The target is the double-stranded RNA-binding (DRBM) domain of Bordetella pertussis ribonuclease 3: DAKTLLQEFLQGRKLALPQYTVVATHGAAHSQQFEVECAIPALEIKIVAPGASRRAAEQSAAKVALEAAQA

The starting binder is a nanobody (VHH): QVQLVESGGGLVQPGGSLRLSCAASGRHFRFYTINWVRQPPGKGLEWVSGIWGGIDAKVYADSVEGRFTIIRDNDKKMVYLQMTSLKTEDTAVYYCAKDLRVFNGEITSMDSEGQGTQVTVSS

Computed backbone of the complex, before any changes:
Amino acid sequence: DAKTLLQEFLQGRKLALPQYTVVATHGAAHSQQFEVECAIPALEIKIVAPGASRRAAEQSAAKVALEAAQA
Amino acid sequence: QVQLVESGGGLVQPGGSLRLSCAASGRHFRFYTINWVRQPPGKGLEWVSGIWGGIDAKVYADSVEGRFTIIRDNDKKMVYLQMTSLKTEDTAVYYCAKDLRVFNGEITSMDSEGQGTQVTVSS
Repeated sequence: DAKTLLQEFLQGRKLALPQYTVVATHGAAHSQQFEVECAIPALEIKIVAPGASRRAAEQSAAKVALEAAQA
Repeated sequence: QVQLVESGGGLVQPGGSLRLSCAASGRHFRFYTINWVRQPPGKGLEWVSGIWGGIDAKVYADSVEGRFTIIRDNDKKMVYLQMTSLKTEDTAVYYCAKDLRVFNGEITSMDSEGQGTQVTVSS
């Protein structure tokens, strides 16, 4: 998955692992939306993405962060 | 680092339209989430709208949904806020920002470097 791919990418470059933080929540308890920030300080990357769960938002943020790291 | 500069504010009558611009500089713009936030006179900051980078998604506060449209142009490094059907309660200084935290509809932190752009809706 995207979190694993990002971890492998950073470990291959001997960089610190990403930090994931919930930065927003929306909606009622049964229909919550989350926004998670994926931060990679060594590359000056902070990517925020949404998801229906914390884990889904983390995966989306990791996917975009990996794309930014390769750009 | 990304720098953001707001423009396009002005005086309009109720029911009018206005488009705000947020010009960005710096690397990786197409991957960043950009938000519009406003500060009405004598009040605190209110989140208005956000647009994610890297995915095709945008979100609006209930108070502006259906009237405001957030637009991203990665080639020009611009984000716009197209405002229509403006009301007097939309009067505020508008900021574009990244590194925003929002919980239960409230902004808990914001990294704002611009001076904002004033929107005044008045007869």

The site spans the target's strands, including Val22 to Thr25, Glu35 and Ile47 to Pro50, and a helix bearing Val64, Glu67 and Ala68. Numbering is sequential along each chain and follows no antibody scheme.

All structures here are predicted, and every binding outcome is computed from them, not measured. Each mutant is made from the best design so far and replaces it only by coming out ahead.

## Position 100

Binder Leu100 only grazes target Val23. What does p.Leu100Gly do?

Result: It comes out behind in the prediction, with no reliable pose. Glycine may make this binding loop too flexible.

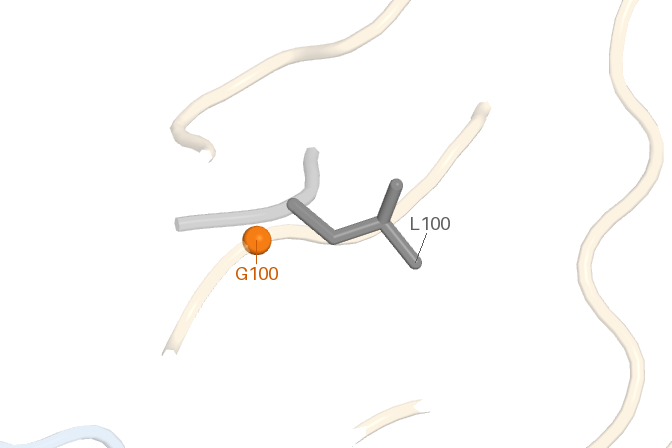
Close-up of p.Leu100Gly, old side chain gray and new orange; target residues, blue in these views, are too distant to appear. Dashes in these pictures mark polar contacts in a single prediction; some don't hold up in repeat predictions, and the text doesn't count them.

## Position 101

Binder Arg101 rests against target Val23. How does p.Arg101Met fare?

Result: Predicted binding is about unchanged. Methionine also rests on Val23, suggesting that this contact needs no charge.

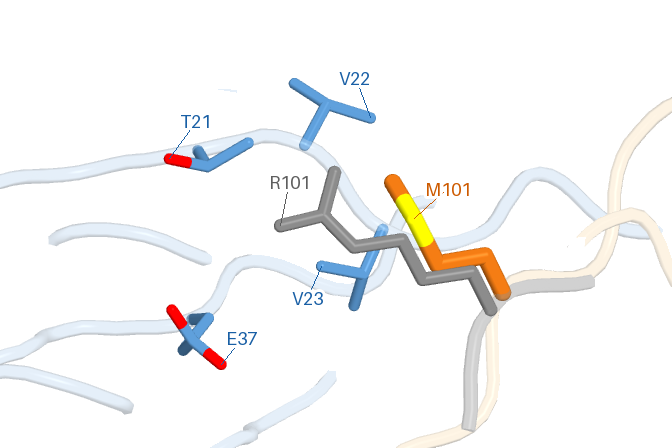
p.Arg101Met with target Thr21, Val22, Val23 and Glu37.

## Position 100 again

What happens when p.Leu100Val replaces the binder leucine that brushes target Val23?

Result: The mutant comes out about level. Valine keeps the faint contact and, unlike glycine, probably restrains the loop enough.

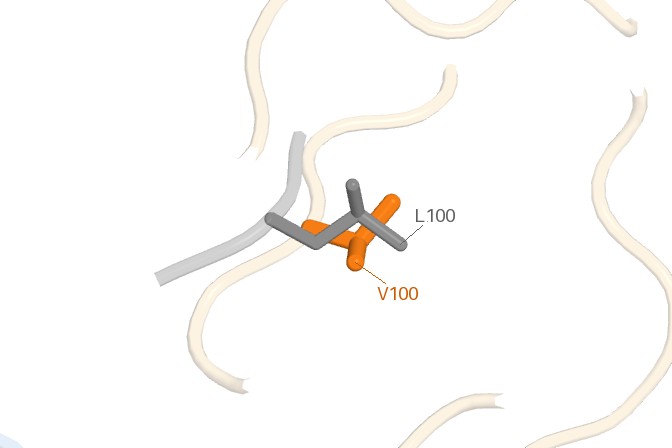
p.Leu100Val, with no target residue near enough to draw.

## Position 52

Binder Trp52 hydrogen-bonds to target Glu35 and lies against it, Ala49 and Pro50. What does p.Trp52Phe do?

Result: It is predicted to boost binding and is carried forward. Phenylalanine gives up the hydrogen bond but keeps the packing and adds target Val48, while binder Ile55 shifts from target Pro50 to Val64. The smaller ring may sit better on this largely nonpolar strand.

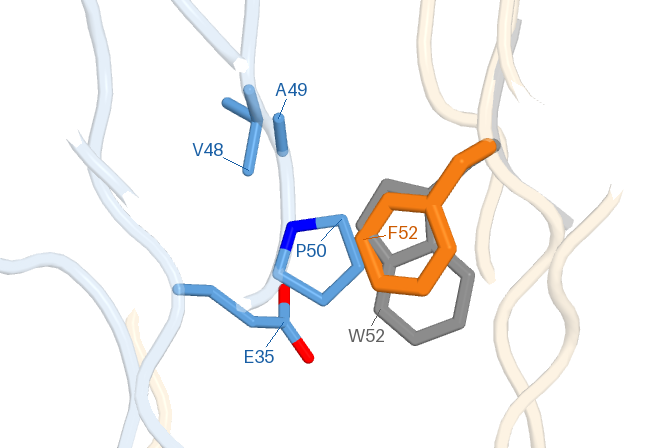
p.Trp52Phe with target Glu35, Val48, Ala49 and Pro50.

## Positions 54, 55 and 59

Binder Gly54 skims target Val64 and Glu67, Ile55 sits on target Ala49 and Val64, and Val59 brushes target His26 and Glu35. What follows from p.Gly54Tyr + p.Ile55Tyr + p.Val59Ser?

Result: The mutant falls far behind in the prediction. Tyr54 lies against Val64 and Glu67, but Tyr55 only grazes target Lys63, Ser59 has no lasting contact, and binder Phe103 loses target Thr25. Two adjacent tyrosines may be too bulky, though no mutation is tested alone.

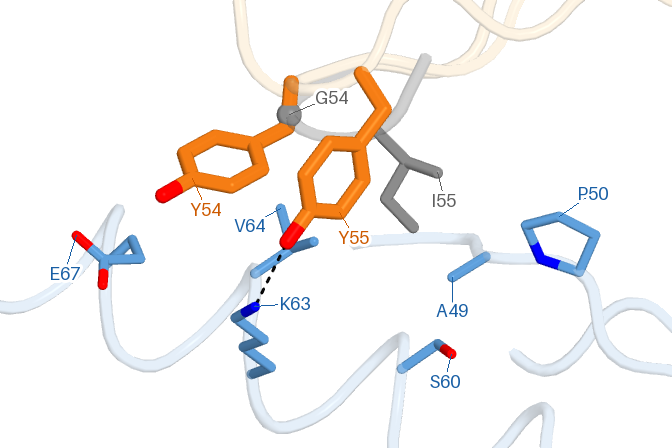
p.Gly54Tyr + p.Ile55Tyr with target Ala49, Pro50, Ser60, Lys63, Val64 and Glu67.

## Position 27

Binder Arg27 has no consistent contact with the target. Does p.Arg27Lys matter?

Result: The prediction hardly moves. Lysine keeps the positive charge and likewise finds no steady partner.

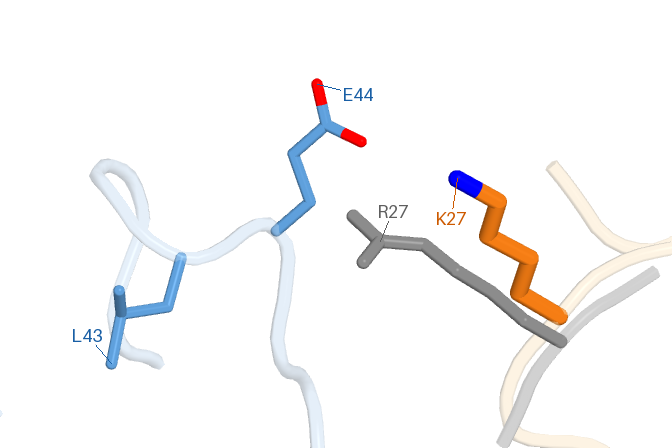
p.Arg27Lys with target Leu43 and Glu44.

## Position 52 again

Binder Phe52 covers target Glu35 and Val48 to Pro50. How does p.Phe52Val fare?

Result: It is predicted to diminish binding sharply, and no dependable pose emerges. Valine is probably too small to span the patch beneath the ring.

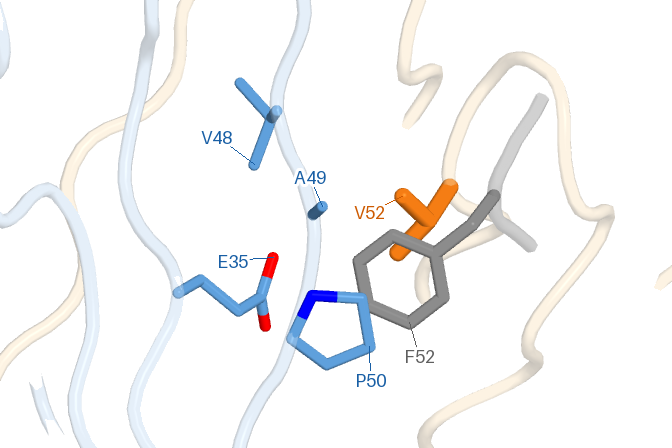
p.Phe52Val with target Glu35, Val48, Ala49 and Pro50.

## Positions 57, 103 and 105

Binder Phe103 lies along target Val22 to Thr25, while binder Ala57 and Gly105 just reach target Pro50 and Thr25, respectively. What does p.Ala57Lys + p.Phe103Tyr + p.Gly105Gln do?

Result: It comes out behind in the prediction. Tyr103 retains only Thr25, Lys57 still grazes Pro50, and Gln105 makes no steady contact. Lost packing along the strand is a plausible cause, but any of the mutations could contribute.

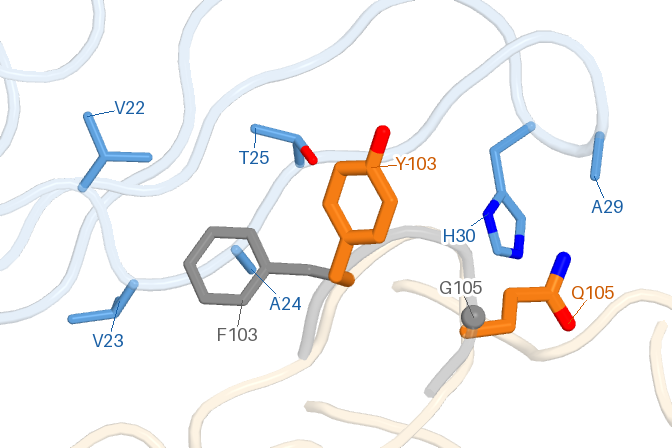
p.Phe103Tyr + p.Gly105Gln with target Val22 to Thr25, Ala29 and His30.

## Positions 53, 101 and 103

Binder Gly53 skims target Val64, Arg101 leans on target Val23, and Phe103 covers target Val22 to Thr25. What comes of p.Gly53Val + p.Arg101Ala + p.Phe103Gly?

Result: The set is predicted to diminish binding greatly, leaving the pose uncertain. Removing the ring at 103 is the likeliest cause, although it is not isolated.

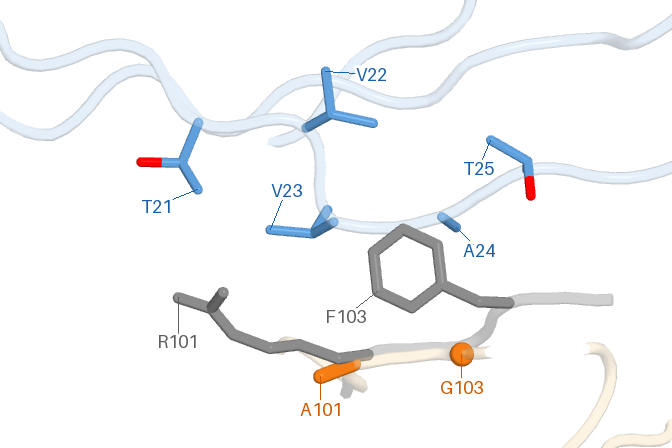
p.Arg101Ala + p.Phe103Gly laid onto the earlier design's pose, with target Thr21 to Thr25.

## Positions 52, 101 and 104

Binder Phe52 sits on target Glu35 and Val48 to Pro50, Arg101 meets target Val23, and Asn104 brushes target Thr25 and Gln32. How does p.Phe52Val + p.Arg101Ser + p.Asn104Val compare?

Result: It lands far behind in the prediction, without a trustworthy pose. Val52 did the same alone, so it could account for the loss.

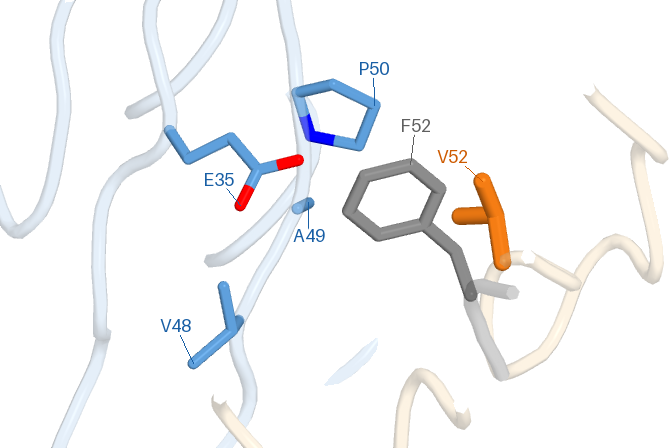
This mutant's p.Phe52Val with target Glu35 and Val48 to Pro50.

## Lysine at 52

Binder Phe52 touches the target's acidic Glu35 as well as Val48 to Pro50. What does p.Phe52Lys do?

Result: Lysine is predicted to diminish binding steeply, and the binder cannot be placed reliably. A flexible, charged chain seems a poor substitute for a flat ring, even beside a glutamate.

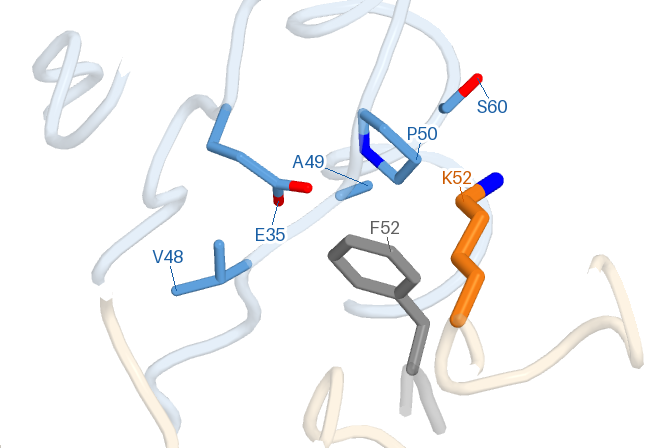
p.Phe52Lys with target Glu35, Val48 to Pro50 and Ser60.

## Position 28

Binder His28 makes only glancing contact with target Ala68. How does p.His28Leu fare?

Result: It comes out ahead in the prediction and is kept. Leucine lightly touches target Ile45, Ala68 and Ala71. These nonpolar neighbours may suit it better than histidine, though such faint contacts are only a partial explanation.

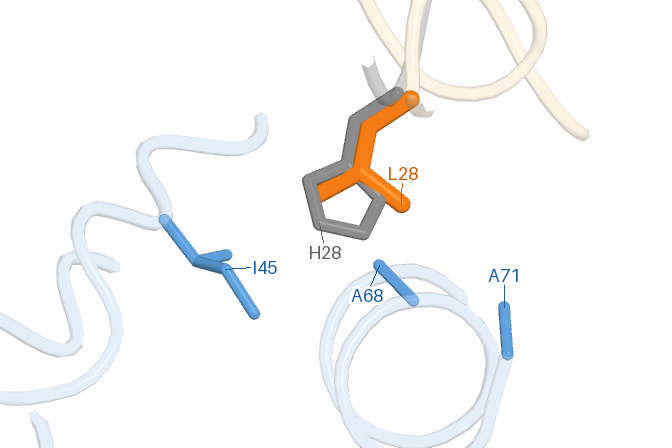
p.His28Leu with target Ile45, Ala68 and Ala71.

## Positions 31, 59 and 102

Binder Phe31 lies against target Val64, Glu67, Ala68 and Ala71. Binder Val59 and Val102 touch target His26, and Val102 forms backbone hydrogen bonds with target Val23 and Thr25. What does p.Phe31Val + p.Val59Asn + p.Val102Asn do?

Result: The prediction puts it far behind, with no settled pose. Shrinking the ring on the helix may be responsible, but the asparagines could share the blame.

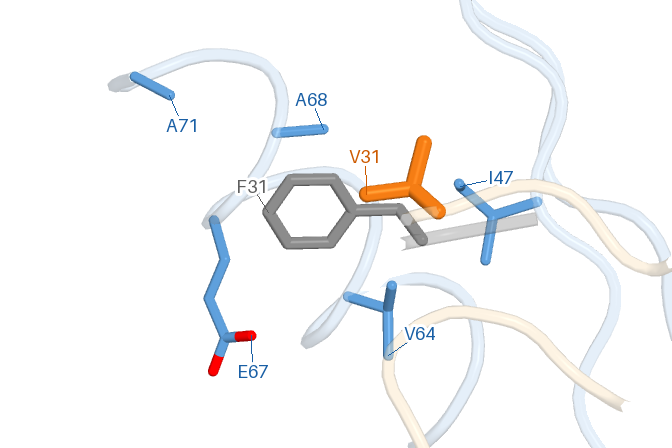
p.Phe31Val with target Ile47, Val64, Glu67, Ala68 and Ala71.

## Positions 33, 101 and 109

Binder Thr33 hydrogen-bonds to the backbone of target Val48, Arg101 rests on target Val23, and Ser109 has no regular target contact. What follows from p.Thr33Lys + p.Arg101Ala + p.Ser109Gly?

Result: Together they are predicted to boost binding, and all are carried forward. Lys33 forms a salt bridge with target Glu35 and lies along Val48, while binder Tyr32 gains target Lys46. Ala101 only grazes Val23, and Gly109 has no steady partner. The new charge pair is the likeliest contributor, though it is not tested alone.

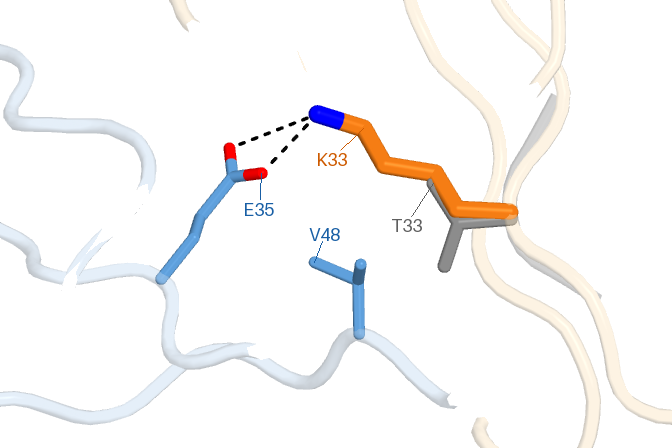
p.Thr33Lys with target Glu35 and Val48.

## Positions 52, 101 and 111

Binder Phe52 covers target Glu35 and Val48 to Pro50, while binder Ala101 and Asp111 brush target Val23 and Lys46, respectively. How does p.Phe52His + p.Ala101Arg + p.Asp111Glu compare?

Result: It comes out roughly even in the prediction. His52 keeps the ring contacts and hydrogen-bonds to the Val48 backbone, Arg101 settles on Val23, and Glu111 forms a salt bridge with Lys46. The cost of stripping water from polar groups may offset these additions.

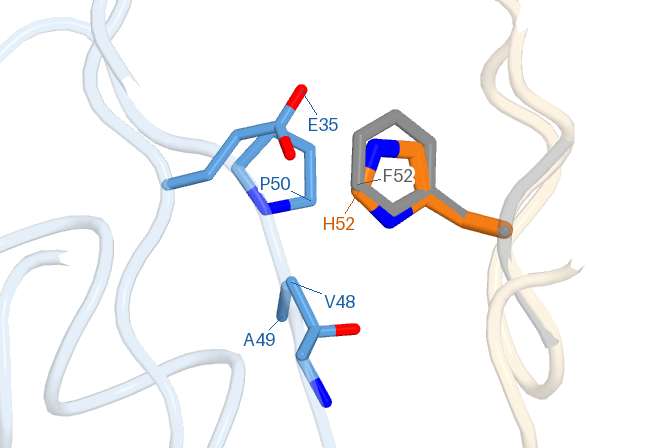
p.Phe52His with target Glu35 and Val48 to Pro50.

## Positions 53, 98 and 102

Binder Gly53 and Lys98 skim target Val64 and Lys46, respectively, and binder Val102 pairs its backbone with target Val23 and Thr25. What does p.Gly53Leu + p.Lys98Trp + p.Val102Tyr do?

Result: Predicted binding stays much the same. Tyr102 loses the Thr25 bond but hydrogen-bonds to target His26 and Glu35. Target Lys46 meets Trp98 and forms a salt bridge with binder Asp99. Leu53 finds no steady contact, and binder Ile55 trades target Ala49 and Val64 for Pro50. Gains and losses may cancel.

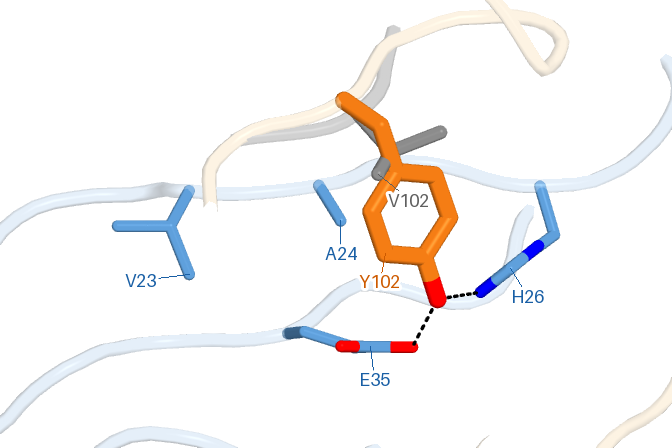
p.Val102Tyr with target Val23, Ala24, His26 and Glu35.

## Position 102

Binder Val102 bonds backbone to backbone with target Val23 and Thr25. Does p.Val102Gln matter?

Result: It finishes about level in the prediction, keeping only the Val23 bond. A contact made through the backbone probably tolerates varied side chains.

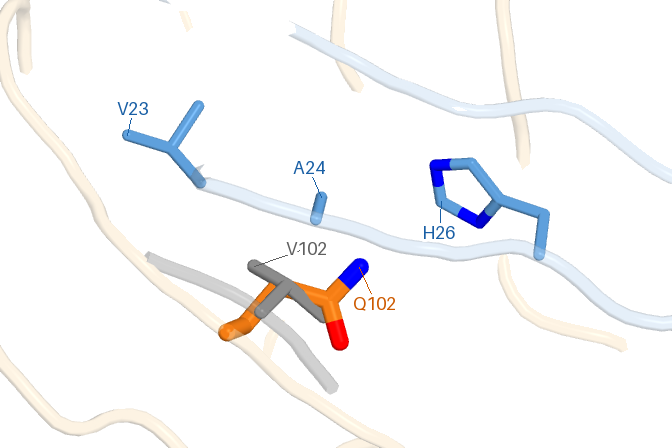
p.Val102Gln with target Val23, Ala24 and His26.

## Positions 32, 53 and 103

Binder Tyr32 rests on target Lys46 and Ile47, Gly53 grazes target Val64, and Phe103 covers target Val22 to Thr25. What comes of p.Tyr32Arg + p.Gly53Lys + p.Phe103Met?

Result: The combination is predicted to diminish binding. Arg32 hydrogen-bonds to the Lys46 backbone but loses Ile47, and Met103 loses Thr25. Lys53 lies on Val64 and forms a salt bridge with target Glu67, while binder Ile55 leaves target Ala49 and Val64. The lost packing seems to outweigh the new polar bonds.

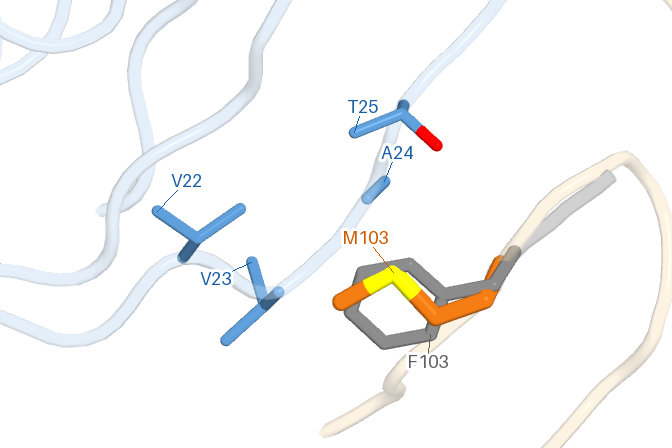
p.Phe103Met with target Val22 to Thr25.

## Tyrosine at 52

Binder Phe52 sits on target Glu35 and Val48 to Pro50. What happens when p.Phe52Tyr adds a hydroxyl?

Result: The mutant comes out behind in the prediction. Tyrosine keeps the packing and hydrogen-bonds to Glu35, but binder Val102 loses its backbone bond to target Val23. Like tryptophan, the longer side chain may seat the binder less well despite bonding to Glu35.

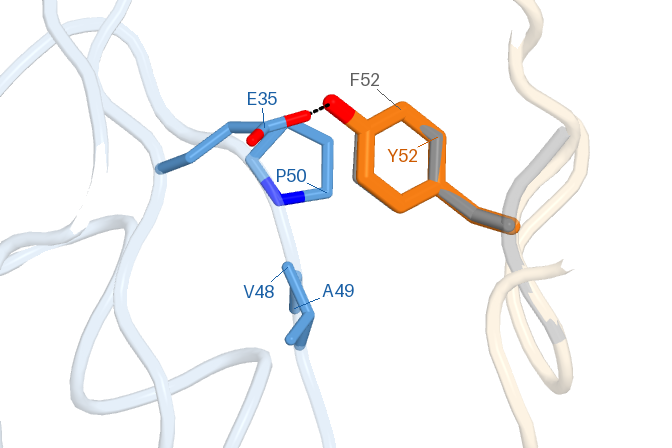
p.Phe52Tyr with target Glu35 and Val48 to Pro50.

## Which design is best overall?

The design carrying p.His28Leu + p.Thr33Lys + p.Trp52Phe + p.Arg101Ala + p.Ser109Gly comes out far ahead of the start in the prediction, with a confidently modelled interface.

Its sequence is: QVQLVESGGGLVQPGGSLRLSCAASGRLFRFYKINWVRQPPGKGLEWVSGIFGGIDAKVYADSVEGRFTIIRDNDKKMVYLQMTSLKTEDTAVYYCAKDLAVFNGEITGMDSEGQGTQVTVSS

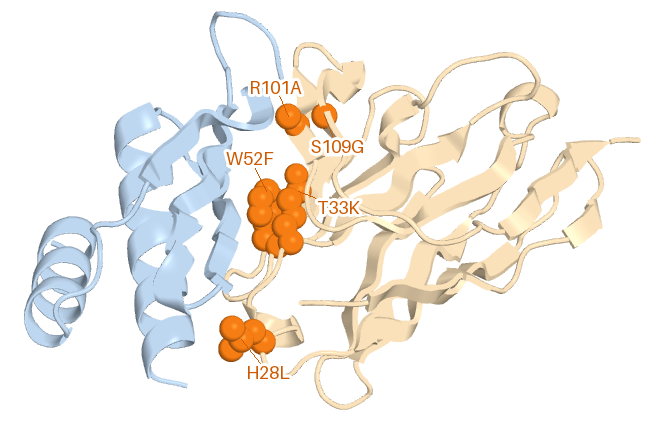
The whole final complex, target pale blue and binder pale orange, with side chains that differ from the start as orange spheres.

## What does this target want from a binder?

The predictions favor three aromatic anchors on the binder: Phe31 on the target's helix, Phe52 over target Glu35 and Val48 to Pro50, and Phe103 along target Val22 to Thr25. The evidence is firmest at 52, where a compact ring does best and histidine is tolerated in one combination. Positions 31 and 103 change only alongside others, so their needs are inferred.

Around these anchors, the favored binder has Lys33 paired with target Glu35, a nonpolar Leu28, Tyr32 on target Lys46 and Ile47, and Ile55 on target Ala49 and Val64. Binder position 102 bonds through its backbone and accepts valine or glutamine, while 101 needs no charge.

The predictions argue against valine, lysine, tyrosine or tryptophan at binder position 52, glycine at 100, and combinations that strip packing from 31, 55 or 103. Extra hydrogen bonds and salt bridges do not by themselves ensure better predicted binding.